User: The target is a BD-FAE-like domain-containing protein from Pseudomonadota, and the binder is a 64-residue minibinder.

Target: MTTPYKGMDAALLEAEYNLRARRGSDFEDLVERWLERSATQRNSPGAKVDLAYGAGVREKLDWFSGSEPDGPALIFIHGGYWQRGDKSMYSFVTESFVEHGVSVAVINYNLTPSVRMPQIPPQIQKAVSWVWQNAPDLGFARDKLFISGHSAGGHLTARMMATDWPSVDASLPADLVRGGIPISGLYELEPLVHTSINEGPQMDIAEARAESPCNIPPVTNAPQLVAVGGGETAEFLRQSDDYSNQYRTDERIMERFDVRKDDHFDELETLARPDSLFFEKCMQLITV

Starting binder: MSDEELQEKMYEEVLKAEPVQKISELSYAYKVEVDGKTYYVAVFVEDVGGTQKIILIFIMFIFN

Modelled complex:
Amino acid sequence: MTTPYKGMDAALLEAEYNLRARRGSDFEDLVERWLERSATQRNSPGAKVDLAYGAGVREKLDWFSGSEPDGPALIFIHGGYWQRGDKSMYSFVTESFVEHGVSVAVINYNLTPSVRMPQIPPQIQKAVSWVWQNAPDLGFARDKLFISGHSAGGHLTARMMATDWPSVDASLPADLVRGGIPISGLYELEPLVHTSINEGPQMDIAEARAESPCNIPPVTNAPQLVAVGGGETAEFLRQSDDYSNQYRTDERIMERFDVRKDDHFDELETLARPDSLFFEKCMQLITV
Amino acid sequence: MSDEELQEKMYEEVLKAEPVQKISELSYAYKVEVDGKTYYVAVFVEDVGGTQKIILIFIMFIFN
């Protein structure tokens, strides 16, 4: 078998990126806990569920008001390799932020194969623009808007850090996004072309390159906390190492952070604990 | 199997099941089994004349 990418054959790439196969029998219990905690959070007094940022059924977000009026806001972008996932699974991530005065938007977006990969970043831009434009009604300080995301959502977070907001809409400020927290993101998409993960996105090499944050630099000096579970595969660790190293400058903070020895999924449980170092690091970025 | 075939089988299983959670007024989470795999899905409905009809099903997670 020829070596399809940087000395890795197709079988190794599949093992490094197909993370569902790596979890043990307790993973279903974890997902059920996420669903239960998320349901509780959506029923909280500060929750506004299914706010429409567009006409499509997936052009919705849930808003969780922070305890502090005119506090910062965080947009959270779920993962699922651009082909799976729903905001309703991730509301549990918002509890610690809300209790600490940070409002959170948890957004949905269209999934492949119903749309193509190039169609997704503009949809995220639409959601981010909507949140910023509605800051007075939502009650957060629009000069304190941050973005985070997990896995495929980490990829999209990096894409938002690379967005020229005035080009999206002339009324939007260039520094609309004040910082980013990509969690276990994908910044180099070419390896995925060679895996079963590509069954939904159906990327060719050219599209994978064009959608890769390693080819689309950040457009401001907004700081980033580039997080990844310390127990993740070598490829996920490398992706975060390379992204943070590539874009760190004297003016731009790109803090590379290992979330304990967590795997790809346990790291969100850690984020949800307000006593965790990971949560503390997130709050430091958001409140600086 | 094809995405269309999987969607049809999931639809059939959702019709036979009870939701594991009400997400919102028009959306529900279901746990269904198709061909030996367990799926957690978000099911979106529309209210047409007082009857809720399933319009879309999105996979959240798959378990073997």
């Amino acid at each position: 078998m020829t070596t399809p990418y940087k000395g890795m054959d197709a079988a190794l790439l599949e093992a490094e990126y197909n993370l569902r196969a790596r979890r043990g029998s307790d993973f279903e219990d974890l997902v059920e806990r996420w669903l239960e905690r998320s349901a509780t959070q959506r029923n909280s007094p500060g929750a506004k569920v299914d706010l429409a940022y567009g006409a499509g059924v997936r052009e919705k977000l849930d808003w969780f008001s922070g305890s502090e009026p005119d506090g910062p806001a965080l947009i959270f972008i779920h993962g699922g390799y651009w082909q799976r996932g729903d905001k309703s699974m991730y509301s549990f991530v918002t509890e610690s932020f809300v209790e600490h005065g940070v409002s959170v938007a948890v957004i949905n977006y269209n999934l492949t194969p119903s749309v193509r990969m190039p169609q997704i970043p503009p949809q995220i831009q639409k959601a981010v623009s909507w949140v910023w434009q509605n800051a007075p009604d939502l009650g957060f300080a629009r000069d304190k808007l941050f973005i985070s995301g997990h896995s495929a959502g980490g990829h999209l977070t990096a894409r938002m850090m690379a967005t020229d907001w005035p080009s999206v809409d002339a009324s939007l400020p260039a520094d609309l996004v004040r910082g980013g927290i990509p969690i276990s993101g994908l910044y180099e998409l070419e390896p995925l072309v060679h895996t079963s993960i590509n069954e939904g996105p159906q990327m060719d090499i050219a599209e994978a390159r064009a959608e890769s944050p390693c080819n689309i630099p950040p457009v401001t000096n907004a700081p980033q906390l580039v997080a990844v579970g310390g127990g993740e595969t070598a490829e996920f660790l490398r992706q975060s190492d390379d992204y943070s190293n590539q874009y760190r400058t004297d003016e731009r903070i790109m803090e590379r952070f290992d979330v304990r020895k967590d795997d790809h999924f346990d790291e969100l449980e850690t984020l949800a604990r307000p006593d965790s170092l990971f949560f503390e690091k997130c709050m430091q970025l958001i409140t600086v | 199997m094809s995405d269309e075939e999987l969607q049809e089988k999931m639809y059939e299983e959702v019709l036979k099941a009870e939701p594991v959670q009400k997400i919102s007024e028009l959306s529900y989470a279901y746990k269904v089994e198709v061909d030996g795999k367990t799926y957690y899905v978000a099911v979106f409905v529309e209210d047409v004349g007082g009857t809720q009809k399933i319009i879309l099903i999105f996979i959240m997670f798959i378990f073997n």

What is the site like?

Reply: On the target, a helical face mixes nonpolar F27, V31 and L35 with acidic E28 and E32. The site also includes R20, R42, D50, the stretch from R84 to M89, and a loop bearing V57 and R58. All structures are predicted, and each effect reflects a model's scoring of the interface, not a measurement.

User: What happens with the binder edits Y40G and F63L?

Reply: Y40, on strand 3, hydrogen-bonds to target E28 and E32 and rests against L35, while loop residue F63 contacts target F27, E28 and V31. The mutant ranks far lower than the start, which remains the parent, the best design so far. It has no reliable docking position. Losing the tyrosine may be responsible, but the edits are not separated.

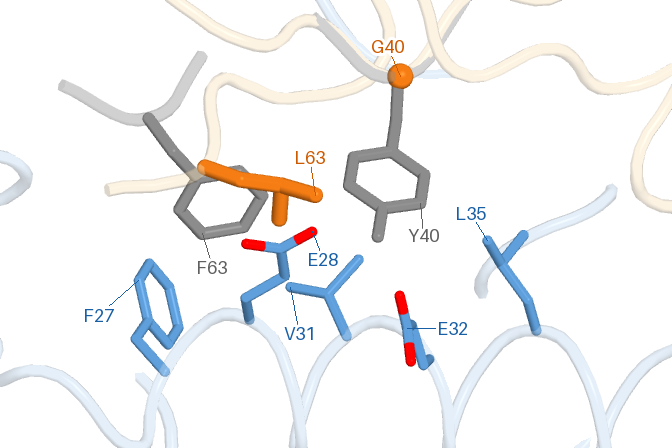
Y40G and F63L laid onto the parent's pose, with old side chains gray, new ones orange, and target F27, E28, V31, E32 and L35 blue. Each close-up shows one of several predicted models, with close polar atoms joined by dashes; the description keeps to bonds found in a majority of the models.

User: And F63A alone?

Reply: This removes the ring lying against target F27, E28 and V31. The mutant is far superior by the score and becomes the parent. A63 touches target E28, which now hydrogen-bonds to binder T38 instead of Y40, while binder I23 loses its backbone bond to target R42. Perhaps the ring crowds the helix.

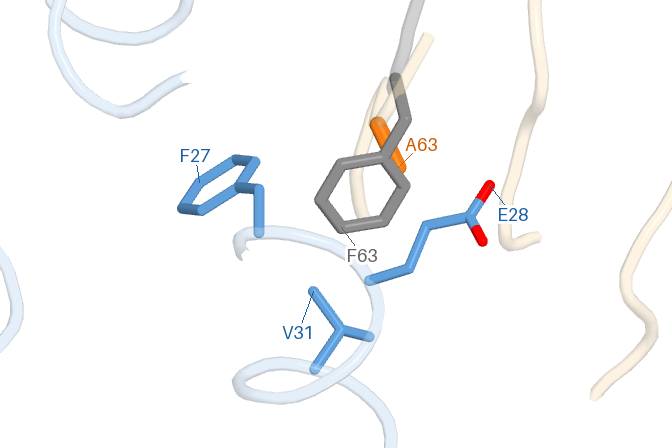
F63A beside target F27, E28 and V31.

User: What about Y40W with F61N?

Reply: Y40 lies against target V31, E32 and L35, bonding to E32. F61, on strand 4, sits among target F27, V31, M89 and F265. The pair is predicted to weaken binding greatly, and no dependable pose emerges. Tryptophan may be too bulky, or asparagine too polar for that greasy patch.

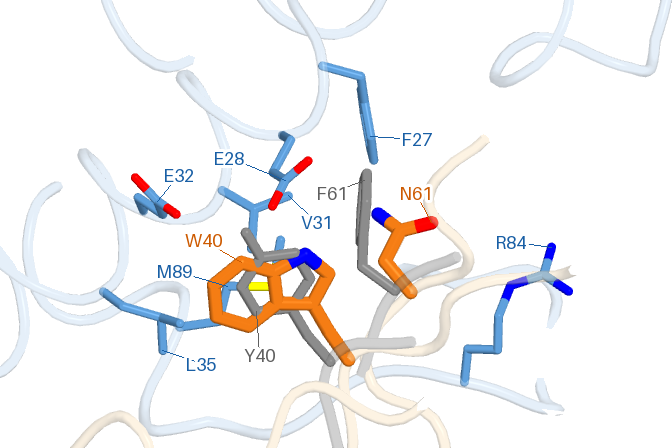
Y40W and F61N with target F27, V31, E32, L35 and M89.

User: How does F61I fare?

Reply: It replaces the ring in that same patch with a branched nonpolar side chain. The mutant underperforms badly in silico and cannot be placed with confidence. Hydrophobicity alone seems insufficient, so the ring's reach and flat shape probably matter.

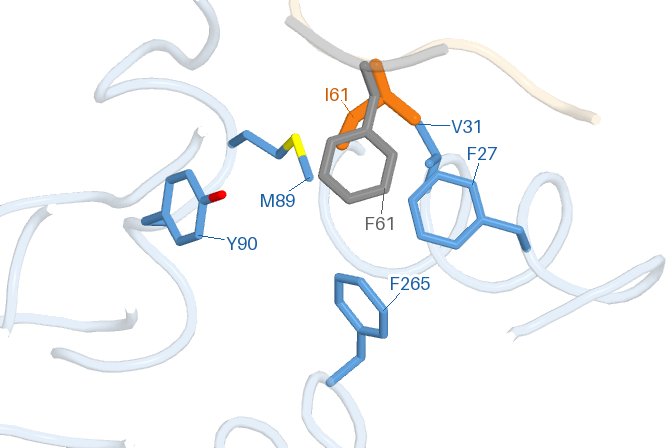
F61I with target F27, V31, M89, Y90 and F265.

User: And M60N?

Reply: M60, on strand 4, nestles against target D86 and M89. This edit is predicted to destabilize the complex severely. The binder shifts, N60 hydrogen-bonds to target R20, and binder Q21 and S24 lose their bonds to target L35, R42 and D50. Methionine's long nonpolar chain likely keeps the binder seated.

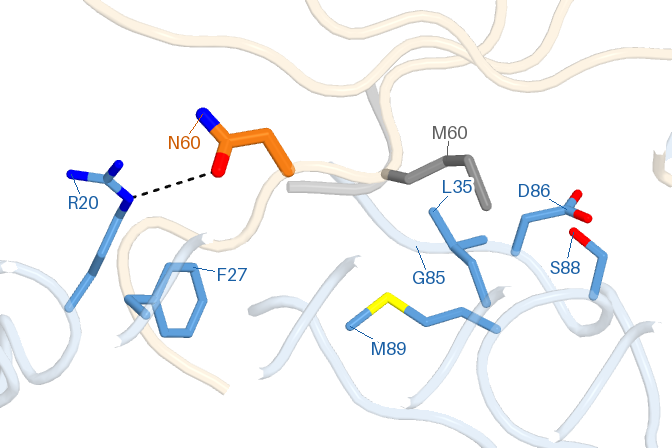
M60N with target R20, G85, D86 and M89.

User: What do Y40L and N64R do?

Reply: Y40 covers target V31 and L35 and bonds to E32, whereas terminal N64 only grazes target R20. The mutant is far inferior by the score, with no trustworthy pose. Leucine cannot supply tyrosine's hydrogen bond, and arginine might repel R20, so either could contribute.

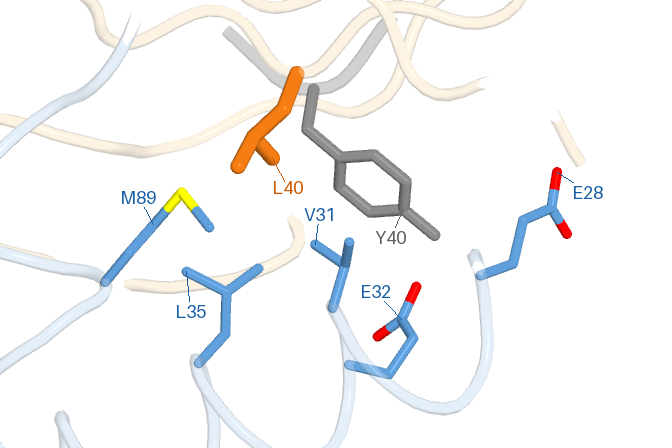
Y40L laid onto the parent's pose, with target E28, V31, E32, L35 and M89.

User: How about D3H with A42N?

Reply: D3, in helix 1, scarcely reaches target P113, and A42, on strand 3, touches target D86. This mutant outperforms the parent in silico, so both edits carry forward. H3 leans on P113, and N42 hydrogen-bonds to D86. Binder M60 gains a backbone bond with target G85, and binder F58 meets target V57. An amide plausibly suits the acidic D86, though neither edit can take sole credit.

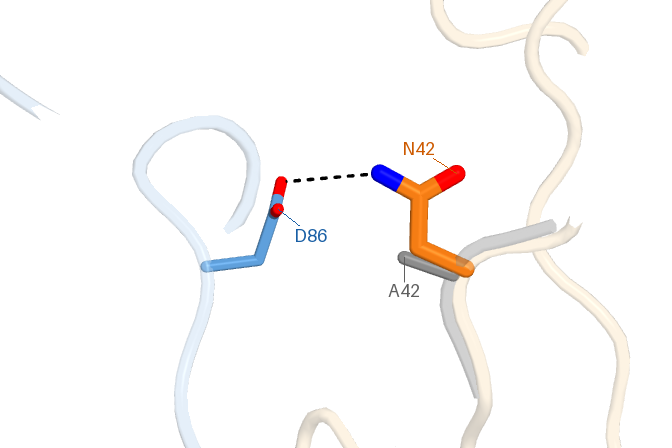
A42N beside target D86.

User: And K31H with I62M?

Reply: K31, on strand 2, forms salt bridges with target E28 and E32, and I62, on strand 4, rests against target R20 and R84. The mutant ranks much lower. H31 hardly reaches the glutamates, and M62 trades the packing for a backbone bond to R20. Binder Q21 also lets go of target A39 and R42. Shorter, mostly neutral histidine probably sacrifices charge pairing, but the methionine may cost something too.

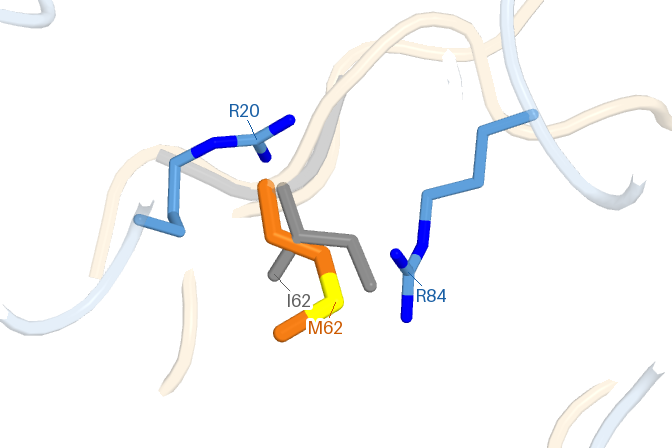
I62M beside target R20 and R84.

User: What does I62P do?

Reply: It replaces the isoleucine against those two arginines, and is predicted to weaken binding. P62 still touches both, although binder Q21 loses its bond to target R42. Proline may strain the strand, since it restricts the backbone and lacks an amide hydrogen.

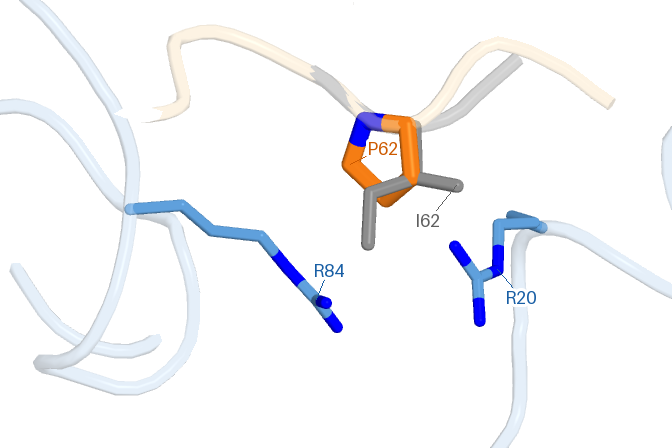
I62P with target R20 and R84.

User: What about S24A with A63G?

Reply: S24, on strand 1, hydrogen-bonds to target D50, and A63 contacts target F27 and E28 in this parent. The mutant is inferior by the score. A24 only brushes D50, while G63 loses its packing and makes a backbone bond to target R20. Glycine may be too small or flexible, though its effect is not isolated.

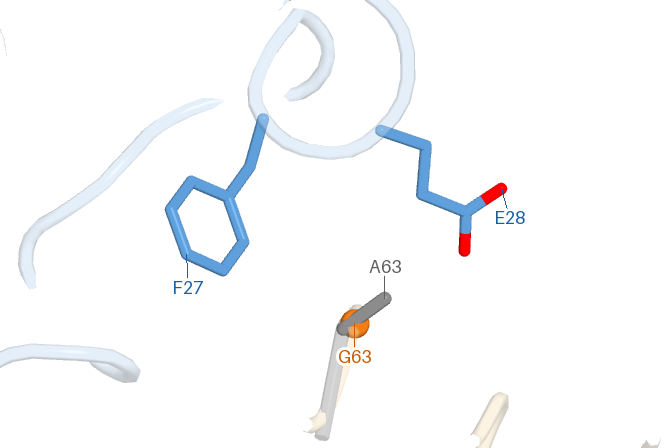
A63G beside target F27 and E28.

User: And I62W?

Reply: A large aromatic takes the place of the isoleucine touching target R20 and R84. The mutant underperforms in silico. W62 keeps both contacts and adds a backbone bond to R20, so the contacts do not explain the result.

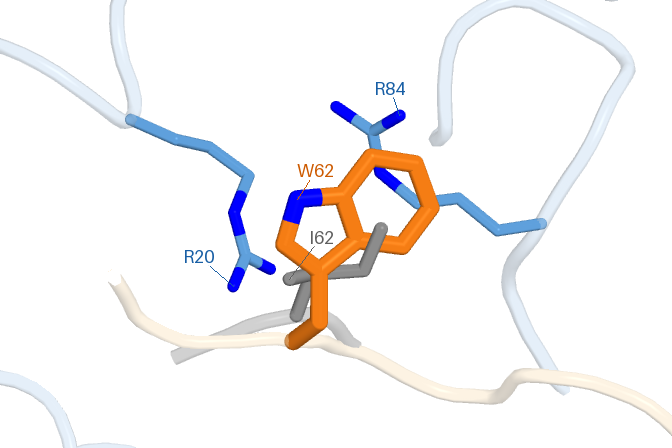
I62W with target R20 and R84.

User: How does S24Q compare?

Reply: It lengthens the side chain that bonds to target D50. The mutant ranks about level with the parent, which is kept. Q24 bonds to both D50 and target R42, but binder Q21 loses its hold on target A39 and R42. The gains and losses may cancel.

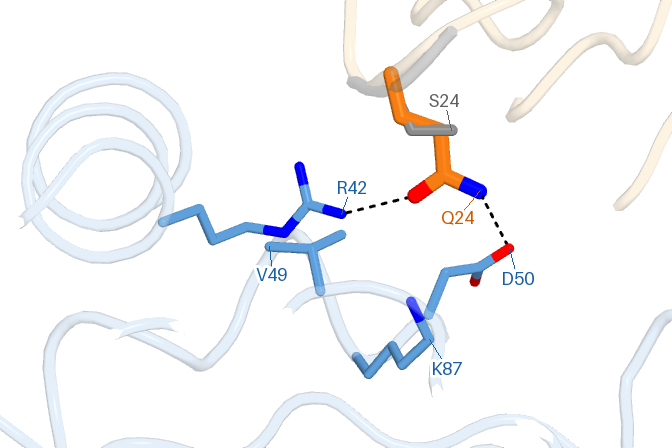
S24Q with target R42, V49, D50 and K87.

User: And S24D with L56Q?

Reply: S24 bonds to target D50, and L56, on strand 4, lies against target V57. The score is essentially unchanged, and neither edit is retained. D24 sits near the like-charged D50, Q56 makes little contact with V57, and binder Q21 and Y40 lose contacts. These changes look unfavorable and leave the tie unexplained.

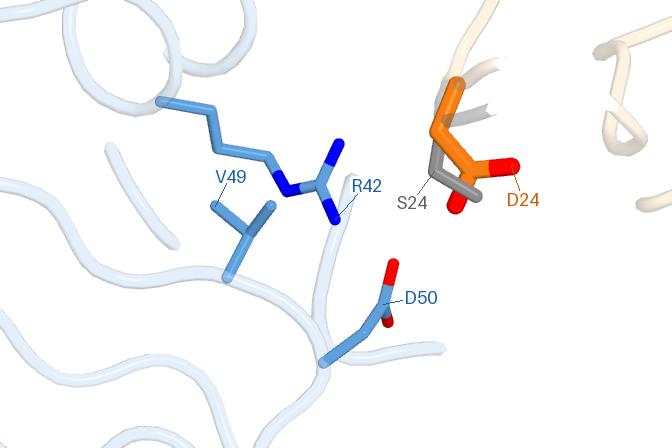
S24D with target R42, V49 and D50.

User: What happens with M60G?

Reply: M60 contacts target D86 and M89, and its backbone pairs with target G85. The edit is predicted to destabilize the complex greatly, leaving the binder's position uncertain. As with asparagine, the loss of methionine's packing is a likely cause.

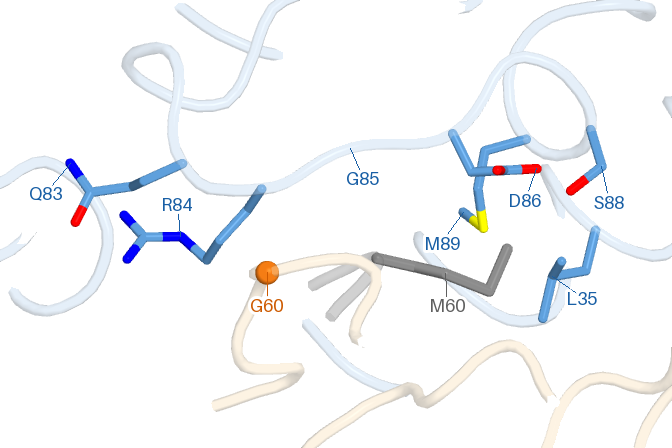
M60G laid onto the parent's pose, with target R84, G85, D86 and M89.

User: And F58D?

Reply: F58, on strand 4, lies against target V57 and R58. The edit is predicted to strengthen binding, and the mutant becomes the parent. Binder D58 forms a salt bridge with target R58 and touches L111. Elsewhere, binder L26, Y40 and F44 gain contacts with target D50, E28 and R58 respectively, while binder K31 loses its bridge to E32. Pairing with the arginine's charge probably helps.

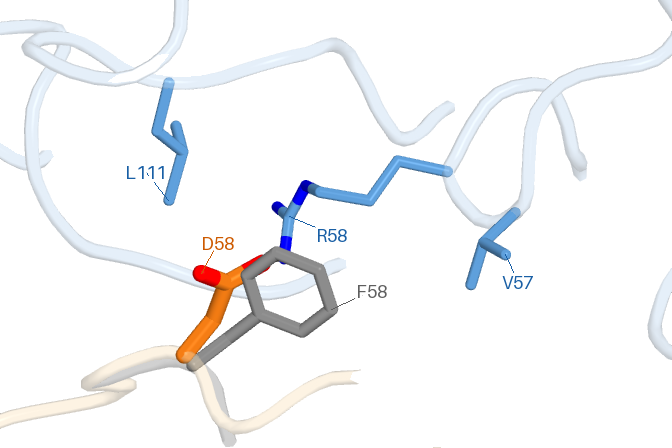
F58D with target V57, R58 and L111.

User: Which design ranks highest overall?

Reply: The one carrying D3H, A42N, F58D and F63A, which ranks far higher than the start and has a confidently predicted interface.

Final binder: MSHEELQEKMYEEVLKAEPVQKISELSYAYKVEVDGKTYYVNVFVEDVGGTQKIILIDIMFIAN

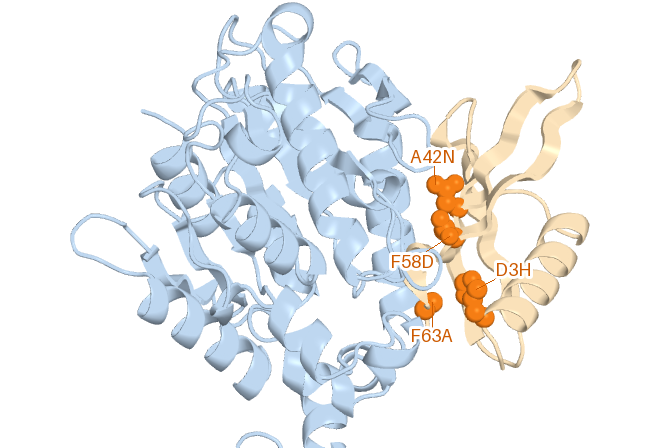
The final complex, with the target pale blue, the binder pale orange, and side chains that differ from the start as orange spheres.

User: What does this target want from a binder?

Reply: The predictions favor an interface built around binder strand 4, where the backbones of I59 and M60 pair with target G85. Along it, they prefer aspartate at 58 facing target R58, methionine at 60 against D86 and M89, phenylalanine at 61 in the F27, V31 and M89 patch, and isoleucine at 62 against R20 and R84. Alanine suits position 63 much better than phenylalanine.

Paired edits suggest, less firmly, keeping binder Y40 and positively charged K31 opposite the target's helical glutamates, with binder N42 at target D86 and H3 at P113. Binder positions 24 and 56 appear more tolerant.

The predictions disfavor shortening M60, removing the ring of F61, and putting proline or tryptophan at 62. Extra hydrogen bonds do not by themselves raise a design's rank.